Redesigning a nanobody against Shewanella TonB

The starting design is a 125-residue nanobody that sits on its target, the Shewanella energy transducer TonB, by two loops, CDR2 and CDR3. Every structure here is a prediction, and every change in binding is a computer model's assessment, not a measurement.

Target: MLKQPAMKISASELSRYWLPVSDSYQFEIDESLPAKGYVEARYLIDSEGRVHKVTFTSMTDPQWGEVVREMLAQYQYTPSAYNTKLIPVWVSNEFTLTK

Starting nanobody: QVQLQESGGGLVQAGGSLRLSCAASGGTYNINTMGWFRQAPGKEREFVAASSRRLGSTYYADSVRGRFTISRDNAKNTVYLEMNSLKPEDTAVYYCAATHTISLRGDRPEDYDFWGQGTQVTVSS

Computed backbone of the complex, before any changes:
Amino acid sequence: MLKQPAMKISASELSRYWLPVSDSYQFEIDESLPAKGYVEARYLIDSEGRVHKVTFTSMTDPQWGEVVREMLAQYQYTPSAYNTKLIPVWVSNEFTLTK
Amino acid sequence: QVQLQESGGGLVQAGGSLRLSCAASGGTYNINTMGWFRQAPGKEREFVAASSRRLGSTYYADSVRGRFTISRDNAKNTVYLEMNSLKPEDTAVYYCAATHTISLRGDRPEDYDFWGQGTQVTVSS
């Protein structure tokens, strides 16, 4: 549950409010995944730094959408030094990908 | 335009260690994937390791996994390759590469837009 209204931001503003926890991981790659992908997504980062409500506004292939969903589900964010109030954010972002 | 500058190559005895650096300049905020490739005389360029900033992921060639570590200092726009337990077969010119795309593996040289000039690593027996 949000402690306050979420602010709508662009992808370029994200690091002003929330910073991803750095993890090293690898995706299982299905051979049927197209070599290149493009996904546009909108999602919420709540006051605990968790990603919710991923919605795709564009994608070149559903499999690339699933890759992005899995990527975002693995993300945990910490508040930046600027974001002392733990302001939740709606982010619109685009992803250009290769295998 | 993005420019890549490698450093840290040299001569080292087998079993030794070496750390390569690659500093990027020019338009670097758009770079998502940085990687290392190498080419020995008479051989095709081969993948070594890659790091994707937005994924927070790393990927290694089987031949170097467990011995080499790729890391990144985003404040300096620099990627590093820590090479341990070096073998004569690691002898090659090492190239830094970068691209704007998010690469799950990053092991295909044709997916990279920018390349450094290379740094020589020689491992003596």
């Amino acid at each position: 549950m949000l402690k306050q209204p979420a602010m709508k931001i662009s992808a370029s503003e994200l690091s002003r409010y929330w910073l991803p926890v750095s993890d090293s991981y690898q995706f299982e790659i299905d051979e049927s995944l197209p070599a290149k992908g493009y996904v546009e997504a909108r999602y919420l980062i709540d006051s605990e730094g968790r990603v919710h409500k991923v919605t795709f506004t564009s994608m070149t292939d559903p499999q690339w959408g699933e890759v992005v969903r899995e990527m975002l589900a693995q993300y945990q964010y910490t508040p930046s030094a600027y974001n002392t109030k733990l302001i939740p954010v709606w982010v619109s972002n685009e992803f250009t990908l290769t295998k | 335009q993005v420019q890549l500058q490698e450093s840290g190559g040299g001569l080292v005895q087998a079993g030794g260690s070496l750390r390569l650096s690659c500093a990027a300049s020019g338009g670097t905020y758009n770079i998502n994937t940085m990687g290392w490739f190498r080419q020995a005389p008479g051989k095709e360029r081969e993948f070594v390791a890659a790091s994707s900033r937005r994924l927070g992921s790393t990927y290694y060639a089987d031949s170097v996994r467990g011995r080499f570590t790729i890391s990144r200092d985003n404040a300096k726009n620099t990627v590093y390759l820590e090479m341990n337990s070096l073998k004569p077969e690691d002898t090659a010119v090492y190239y830094c590469a970068a691209t704007h795309t998010i690469s799950l593996r990053g092991d295909r040289p044709e997916d990279y837009d920018f390349w450094g000039q290379g740094t020589q690593v020689t491992v003596s027996s």

Numbering is sequential along each chain, not by an antibody scheme. In CDR3, Ile102 and Leu104 form backbone hydrogen bonds with a target strand at Thr96 and Thr98. Ile102 also lies against target Phe95 and Leu97, and Leu104 against target Ile29, Trp64, Val67 and Lys99. In CDR2, Leu55 meets target Phe27 and Met71, while Arg54 rests on target Phe95 and hydrogen-bonds to Tyr75, Asn93 and Glu94. Each trial makes replacements in the incumbent, the best nanobody so far.

1. What follows from changing arginine 53 to leucine, histidine 100 to lysine, threonine 101 to glycine and arginine 105 to isoleucine? The calculation strongly disfavors this trial and finds no reliable pose. Arg53 and His100 have no lasting contacts to lose, but Thr101 rests on target Thr96 and Arg105 on target Ile29. Glycine may loosen CDR3 just where it joins the target strand.

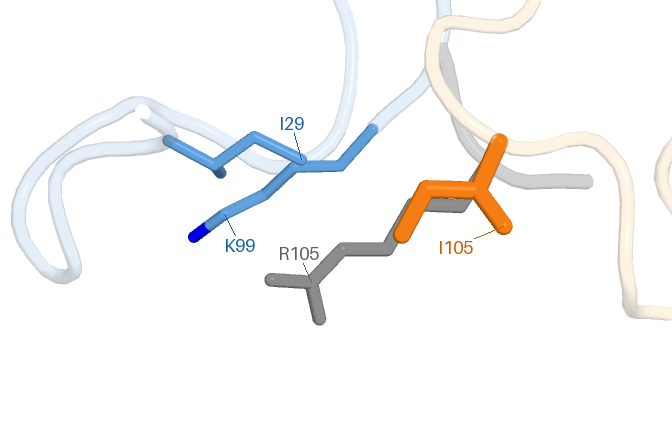
Arginine 105 to isoleucine near target Ile29 and Lys99, with the old side chain gray, the new one orange and target residues blue. Throughout, dashed lines are the polar contacts of just the one model drawn; the text counts only contacts that most of the models share.

2. How does the design fare with leucine 55 to proline, glycine 56 to proline, serine 57 to arginine and threonine 101 to serine? It is far inferior by the score, with no dependable placement. In the incumbent, Leu55 covers target Phe27 and Met71, and Gly56 bonds backbone to backbone with target Ser24. Prolines lack a backbone NH and restrict bending, so two together may distort CDR2.

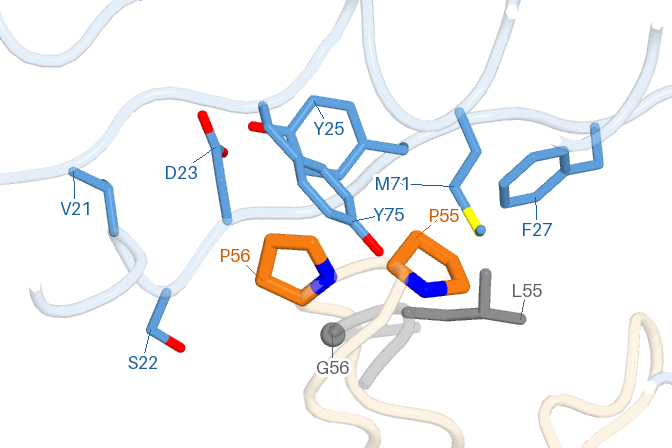
Leucine 55 and glycine 56 to proline, near target Tyr25, Phe27 and Met71.

3. What about leucine 55 to arginine with arginine 105 to histidine? The pair is predicted to be highly deleterious, and the pose becomes uncertain. Arginine would bring a charge to the oily surface of target Phe27 and Met71, a plausible cost. The shorter histidine might also lose touch with target Ile29.

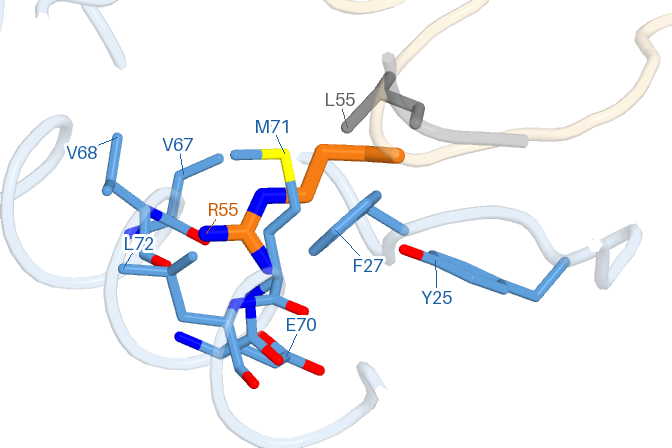
Leucine 55 to arginine, overlaid on the incumbent's pose, near target Phe27, Val67 and Met71.

4. Suppose we change arginine 54 to isoleucine, leucine 55 to threonine, isoleucine 102 to leucine and glycine 106 to aspartate? By the model, this variant is much less likely to bind, and no convincing complex emerges. Isoleucine cannot make Arg54's side-chain hydrogen bonds, and threonine offers target Phe27 and Met71 less nonpolar surface. Leu102 also changes the shape presented to target Phe95 and Leu97. Any of these could matter.

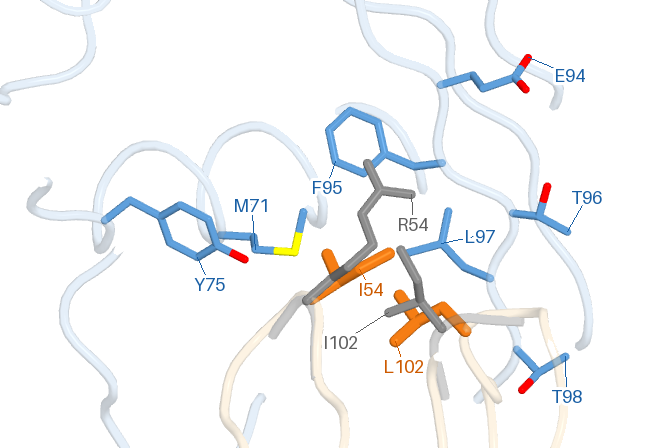
Isoleucine 102 to leucine and arginine 54 to isoleucine, overlaid on the incumbent's pose, near target Tyr75, Phe95 and Leu97.

5. What comes of threonine 58 to isoleucine, serine 103 to phenylalanine, glycine 106 to phenylalanine and aspartate 111 to proline? These are predicted to diminish binding sharply, leaving no trustworthy pose. Phe103 cannot supply the serine's hydroxyl for bonding to target Thr98, where Asp111 also rests. Gly106 only grazes target Lys99, but two new rings and a proline may reshape CDR3.

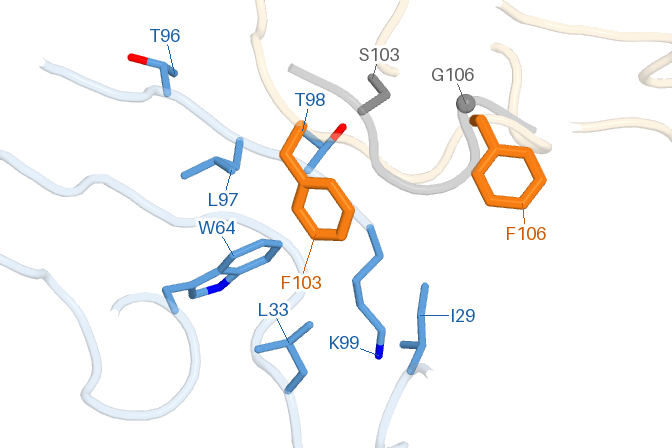
Serine 103 and glycine 106 to phenylalanine, overlaid on the incumbent's pose, near target Thr96, Thr98 and Lys99.

6. What is the effect of arginine 53 to leucine, arginine 54 to phenylalanine, leucine 55 to phenylalanine and histidine 100 to arginine? The calculation favors this trial, and all four replacements enter the incumbent. Phe54 gives up the arginine's hydrogen bonds and lies against target Val68, Met71 and Phe95, while Phe55 keeps the leucine's partners. Leu53 gains target Pro20 and a backbone hydrogen bond to target Tyr75, whereas Arg100 merely brushes target Thr96.

The pose shifts as well. Binder Tyr29 reaches target Ala11 and Ser12, and binder Asn30 bonds to target Asn93. Meanwhile, Leu104 leaves target Trp64 and Val67, and Arg105 leaves target Ile29. Rings probably suit the nonpolar patch beneath CDR2, though no replacement is tested alone.

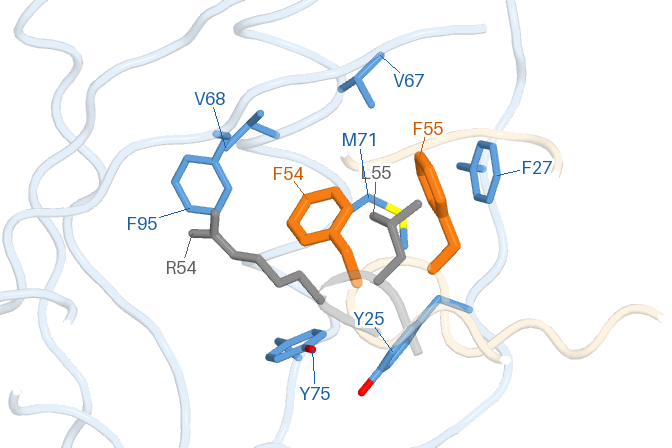
Arginine 54 and leucine 55 to phenylalanine, among target Phe27, Val68, Met71 and Phe95.

7. Where do leucine 53 to glutamine, phenylalanine 54 to threonine, arginine 100 to asparagine and threonine 101 to lysine lead? The result is much inferior by the score and cannot be placed with confidence. Threonine is probably too small and polar to cover target Val68, Met71 and Phe95 as Phe54 does. Leu53's contact with target Pro20 and Thr101's with the target strand are also at risk.

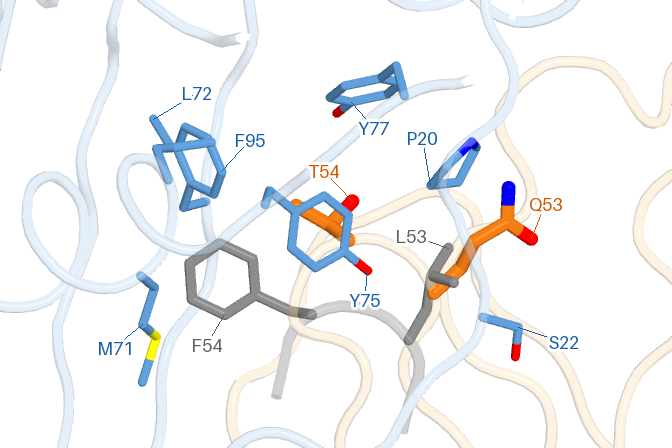
Phenylalanine 54 to threonine and leucine 53 to glutamine, near target Pro20, Met71 and Phe95.

8. How does the model treat glycine 56 to proline with isoleucine 102 to leucine? It predicts a large loss of binding and settles on no pose. Proline could disturb Gly56's backbone bond to target Ser24. Leucine branches farther from the backbone than isoleucine and favors strands less, so it may pair less well with target Thr96 and Thr98. The two effects cannot be separated.

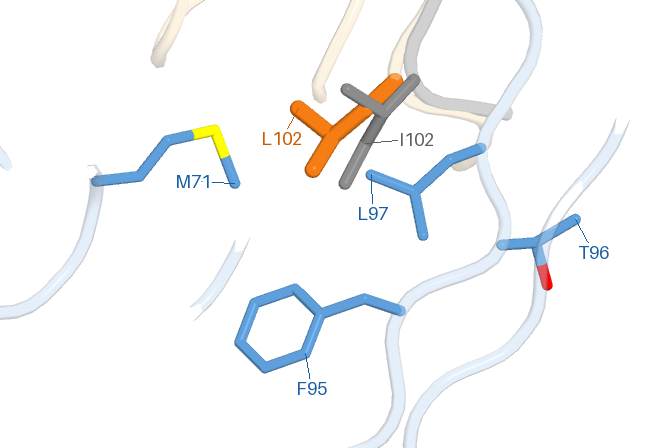
Isoleucine 102 to leucine, beside target Met71, Phe95 and Leu97.

9. What happens with leucine 53 to glutamate and phenylalanine 55 to tyrosine? The combination is predicted to be strongly deleterious. Glu53 keeps the backbone bond to target Tyr75 but loses target Pro20, and Tyr55 still meets target Phe27 and Met71. CDR3 gains some packing, while binder Tyr29, Asn30 and Phe54 each lose a partner. A charge and a hydroxyl may be costly beside these nonpolar surfaces.

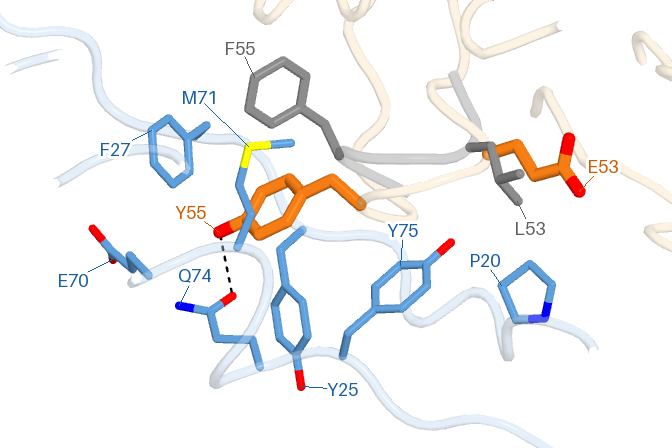
Phenylalanine 55 to tyrosine and leucine 53 to glutamate, near target Pro20, Phe27 and Met71.

10. Now take phenylalanine 55 to leucine, glycine 56 to serine, arginine 100 to threonine and leucine 104 to tyrosine: what results? The calculation heavily disfavors them. Leu55 holds only target Met71, and Tyr104 trades target Phe27 for Trp64. Ser56 touches target Ser24 without the former hydrogen bond, while Thr100 remains marginal. Both 55 and 104 thus release target Phe27, which may explain part of the drop.

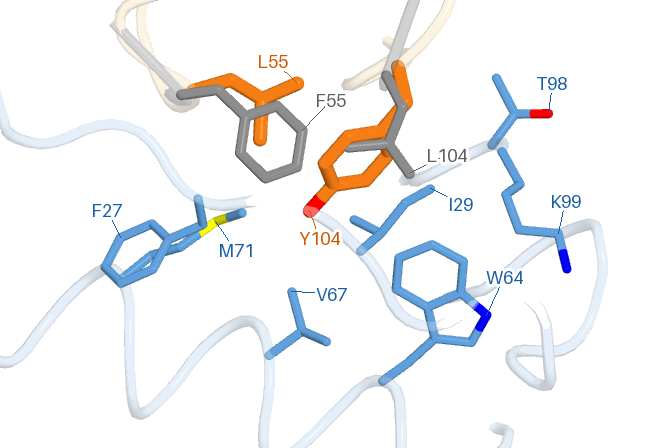
Leucine 104 to tyrosine and phenylalanine 55 to leucine, around target Phe27, Ile29, Trp64 and Met71.

11. What do serine 52 to glutamate and proline 109 to arginine do? They are predicted to boost binding greatly, and both carry forward. Neither position touches the target steadily, before or after, so direct contacts do not explain the gain. Elsewhere, Phe55 adds target Val67 and the binder's framework Asn74 meets target Pro20. An indirect effect on loop shape is possible.

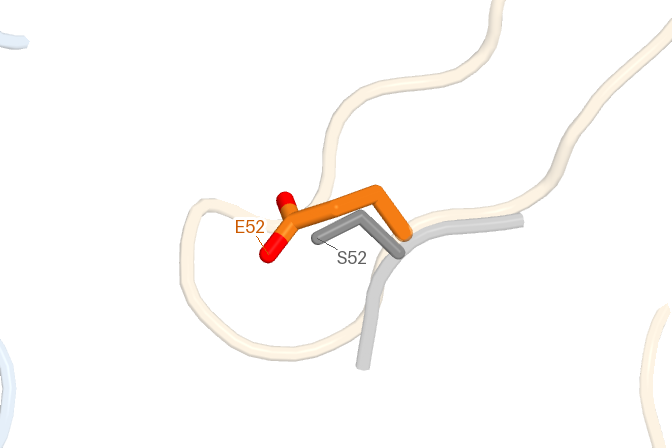
Serine 52 to glutamate, with no target residue near enough to draw.

12. What is the verdict on tyrosine 29 to phenylalanine with phenylalanine 55 to isoleucine? By the model, binding is far less likely. Without its hydroxyl, binder residue 29 no longer holds target Ala11 and Ser12. Ile55 retains target Phe27, Met71 and a backbone bond to Tyr25, but loses Val67. Binder Asn30 and Asn74 also shed contacts, and new CDR3 packing apparently does not compensate.

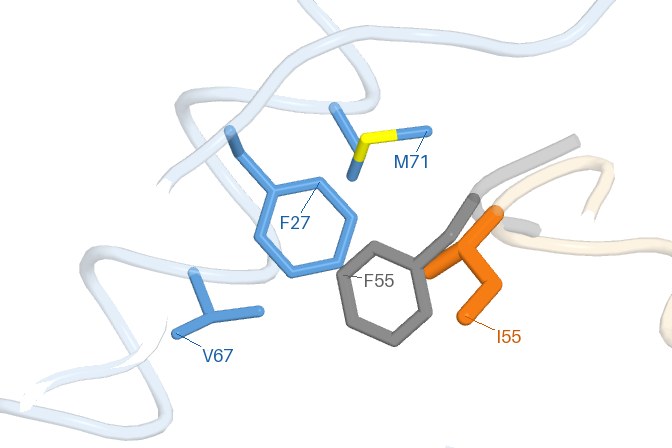
Phenylalanine 55 to isoleucine, near target Phe27, Val67 and Met71.

13. How do tyrosine 29 to leucine and isoleucine 102 to tryptophan compare with the incumbent? They are markedly inferior by the score, with no reliable complex. Leucine may not reach target Ala11 and Ser12. Tryptophan may be too bulky where Ile102 lies against target Phe95 and Leu97, upsetting the strand pairing.

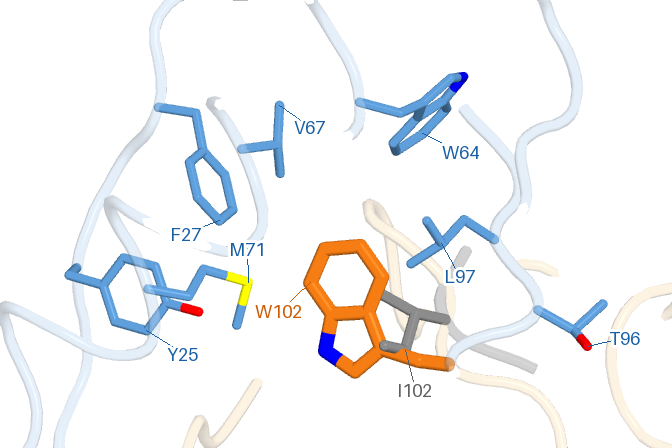
Isoleucine 102 to tryptophan, near target Phe27, Met71 and Leu97.

14. What of tyrosine 29 to histidine, leucine 53 to isoleucine, phenylalanine 54 to tryptophan and isoleucine 102 to threonine? The set is strongly disfavored by the calculation, and its placement is unresolved. All four positions touch the target in the incumbent. Threonine keeps isoleucine's branching but brings a hydroxyl toward target Phe95 and Leu97, while tryptophan may crowd the space by target Met71.

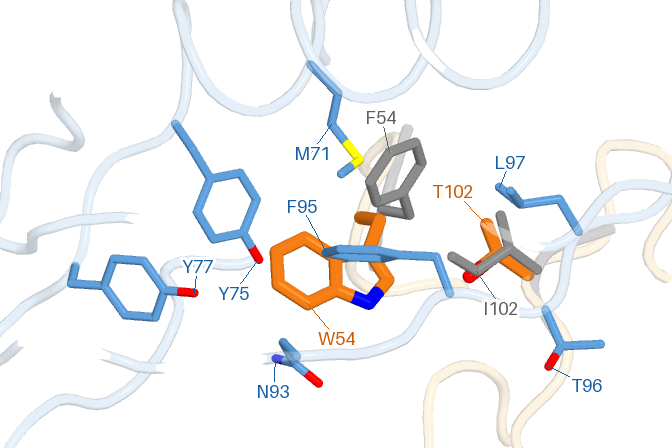
Phenylalanine 54 to tryptophan and isoleucine 102 to threonine, near target Met71, Phe95 and Leu97.

15. What changes with phenylalanine 54 to valine and serine 103 to threonine? Predicted binding diminishes steeply, and no pose is convincing. Ser103 only skims target Thr98, so the likelier cause is valine, which is nonpolar but probably too short to span target Val68, Met71 and Phe95.

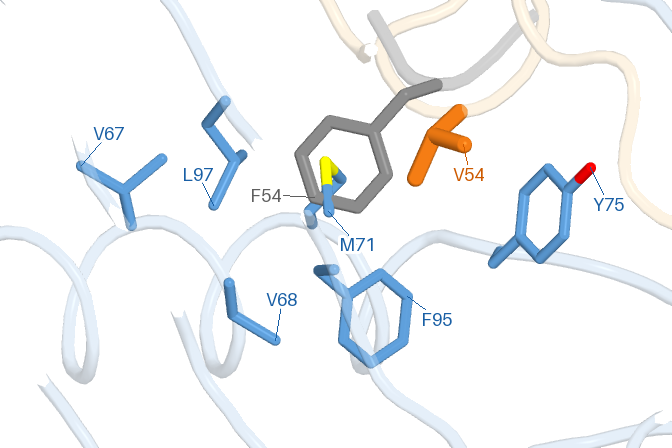
Phenylalanine 54 to valine, near target Val68, Met71 and Phe95.

16. How do phenylalanine 55 to tryptophan and aspartate 111 to arginine turn out? They are predicted to be beneficial, and both are kept. Trp55 loses the backbone bond to target Tyr25, but adds Ile29 and Trp64 to its partners Phe27, Val67 and Met71. Where Asp111 has no steady contact, Arg111 rests on target Thr98 and bonds to the backbone of Lys99. Phe54 gains target Val67 and Leu97, although Thr101 leaves the strand and Leu104 loses its backbone bond there. The broader ring and the longer side chain could both contribute.

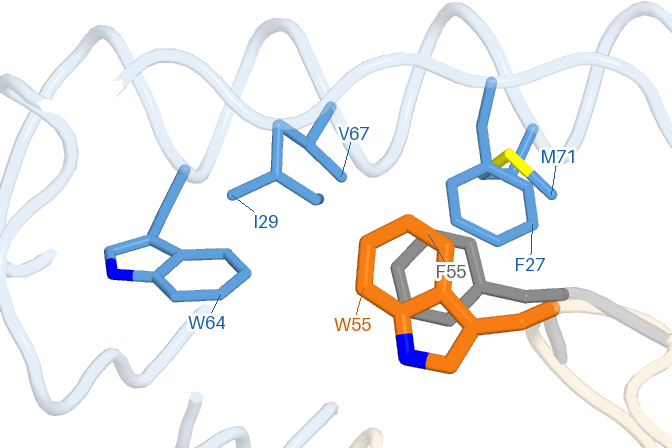
Phenylalanine 55 to tryptophan, among target Phe27, Ile29, Trp64, Val67 and Met71.

The best design combines trials 6, 11 and 16. It is far superior to the start by the score, and its interface is confidently predicted.

Final nanobody: QVQLQESGGGLVQAGGSLRLSCAASGGTYNINTMGWFRQAPGKEREFVAASELFWGSTYYADSVRGRFTISRDNAKNTVYLEMNSLKPEDTAVYYCAATRTISLRGDRRERYDFWGQGTQVTVSS

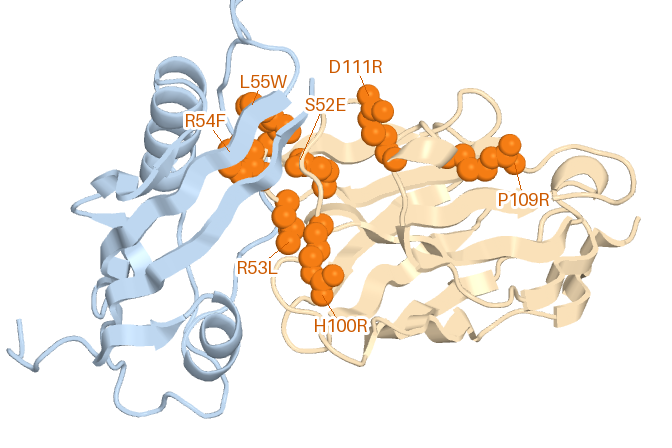
The final complex, with the target pale blue, the binder pale orange and side chains that differ from the start as orange spheres.

For this target, the predictions favor two aromatic side chains in CDR2: phenylalanine at 54 over target Val67, Val68, Met71, Phe95 and Leu97, and tryptophan at 55 over target Phe27, Ile29, Trp64, Val67 and Met71. In CDR3 they favor keeping Ile102 paired with the target strand, Leu104 against target Phe27 and Ile29, and Arg111 reaching target Thr98 and Lys99. Binder Tyr29, Asn30, Leu53 and Asn74 hold the rim, while Glu52 and Arg109 are favored together without touching the target.

The calculations argue against small or polar substitutes at 54 and 55, proline in CDR2, and replacing Tyr29 or Ile102. Because every trial combines replacements, these preferences are inferences about each position.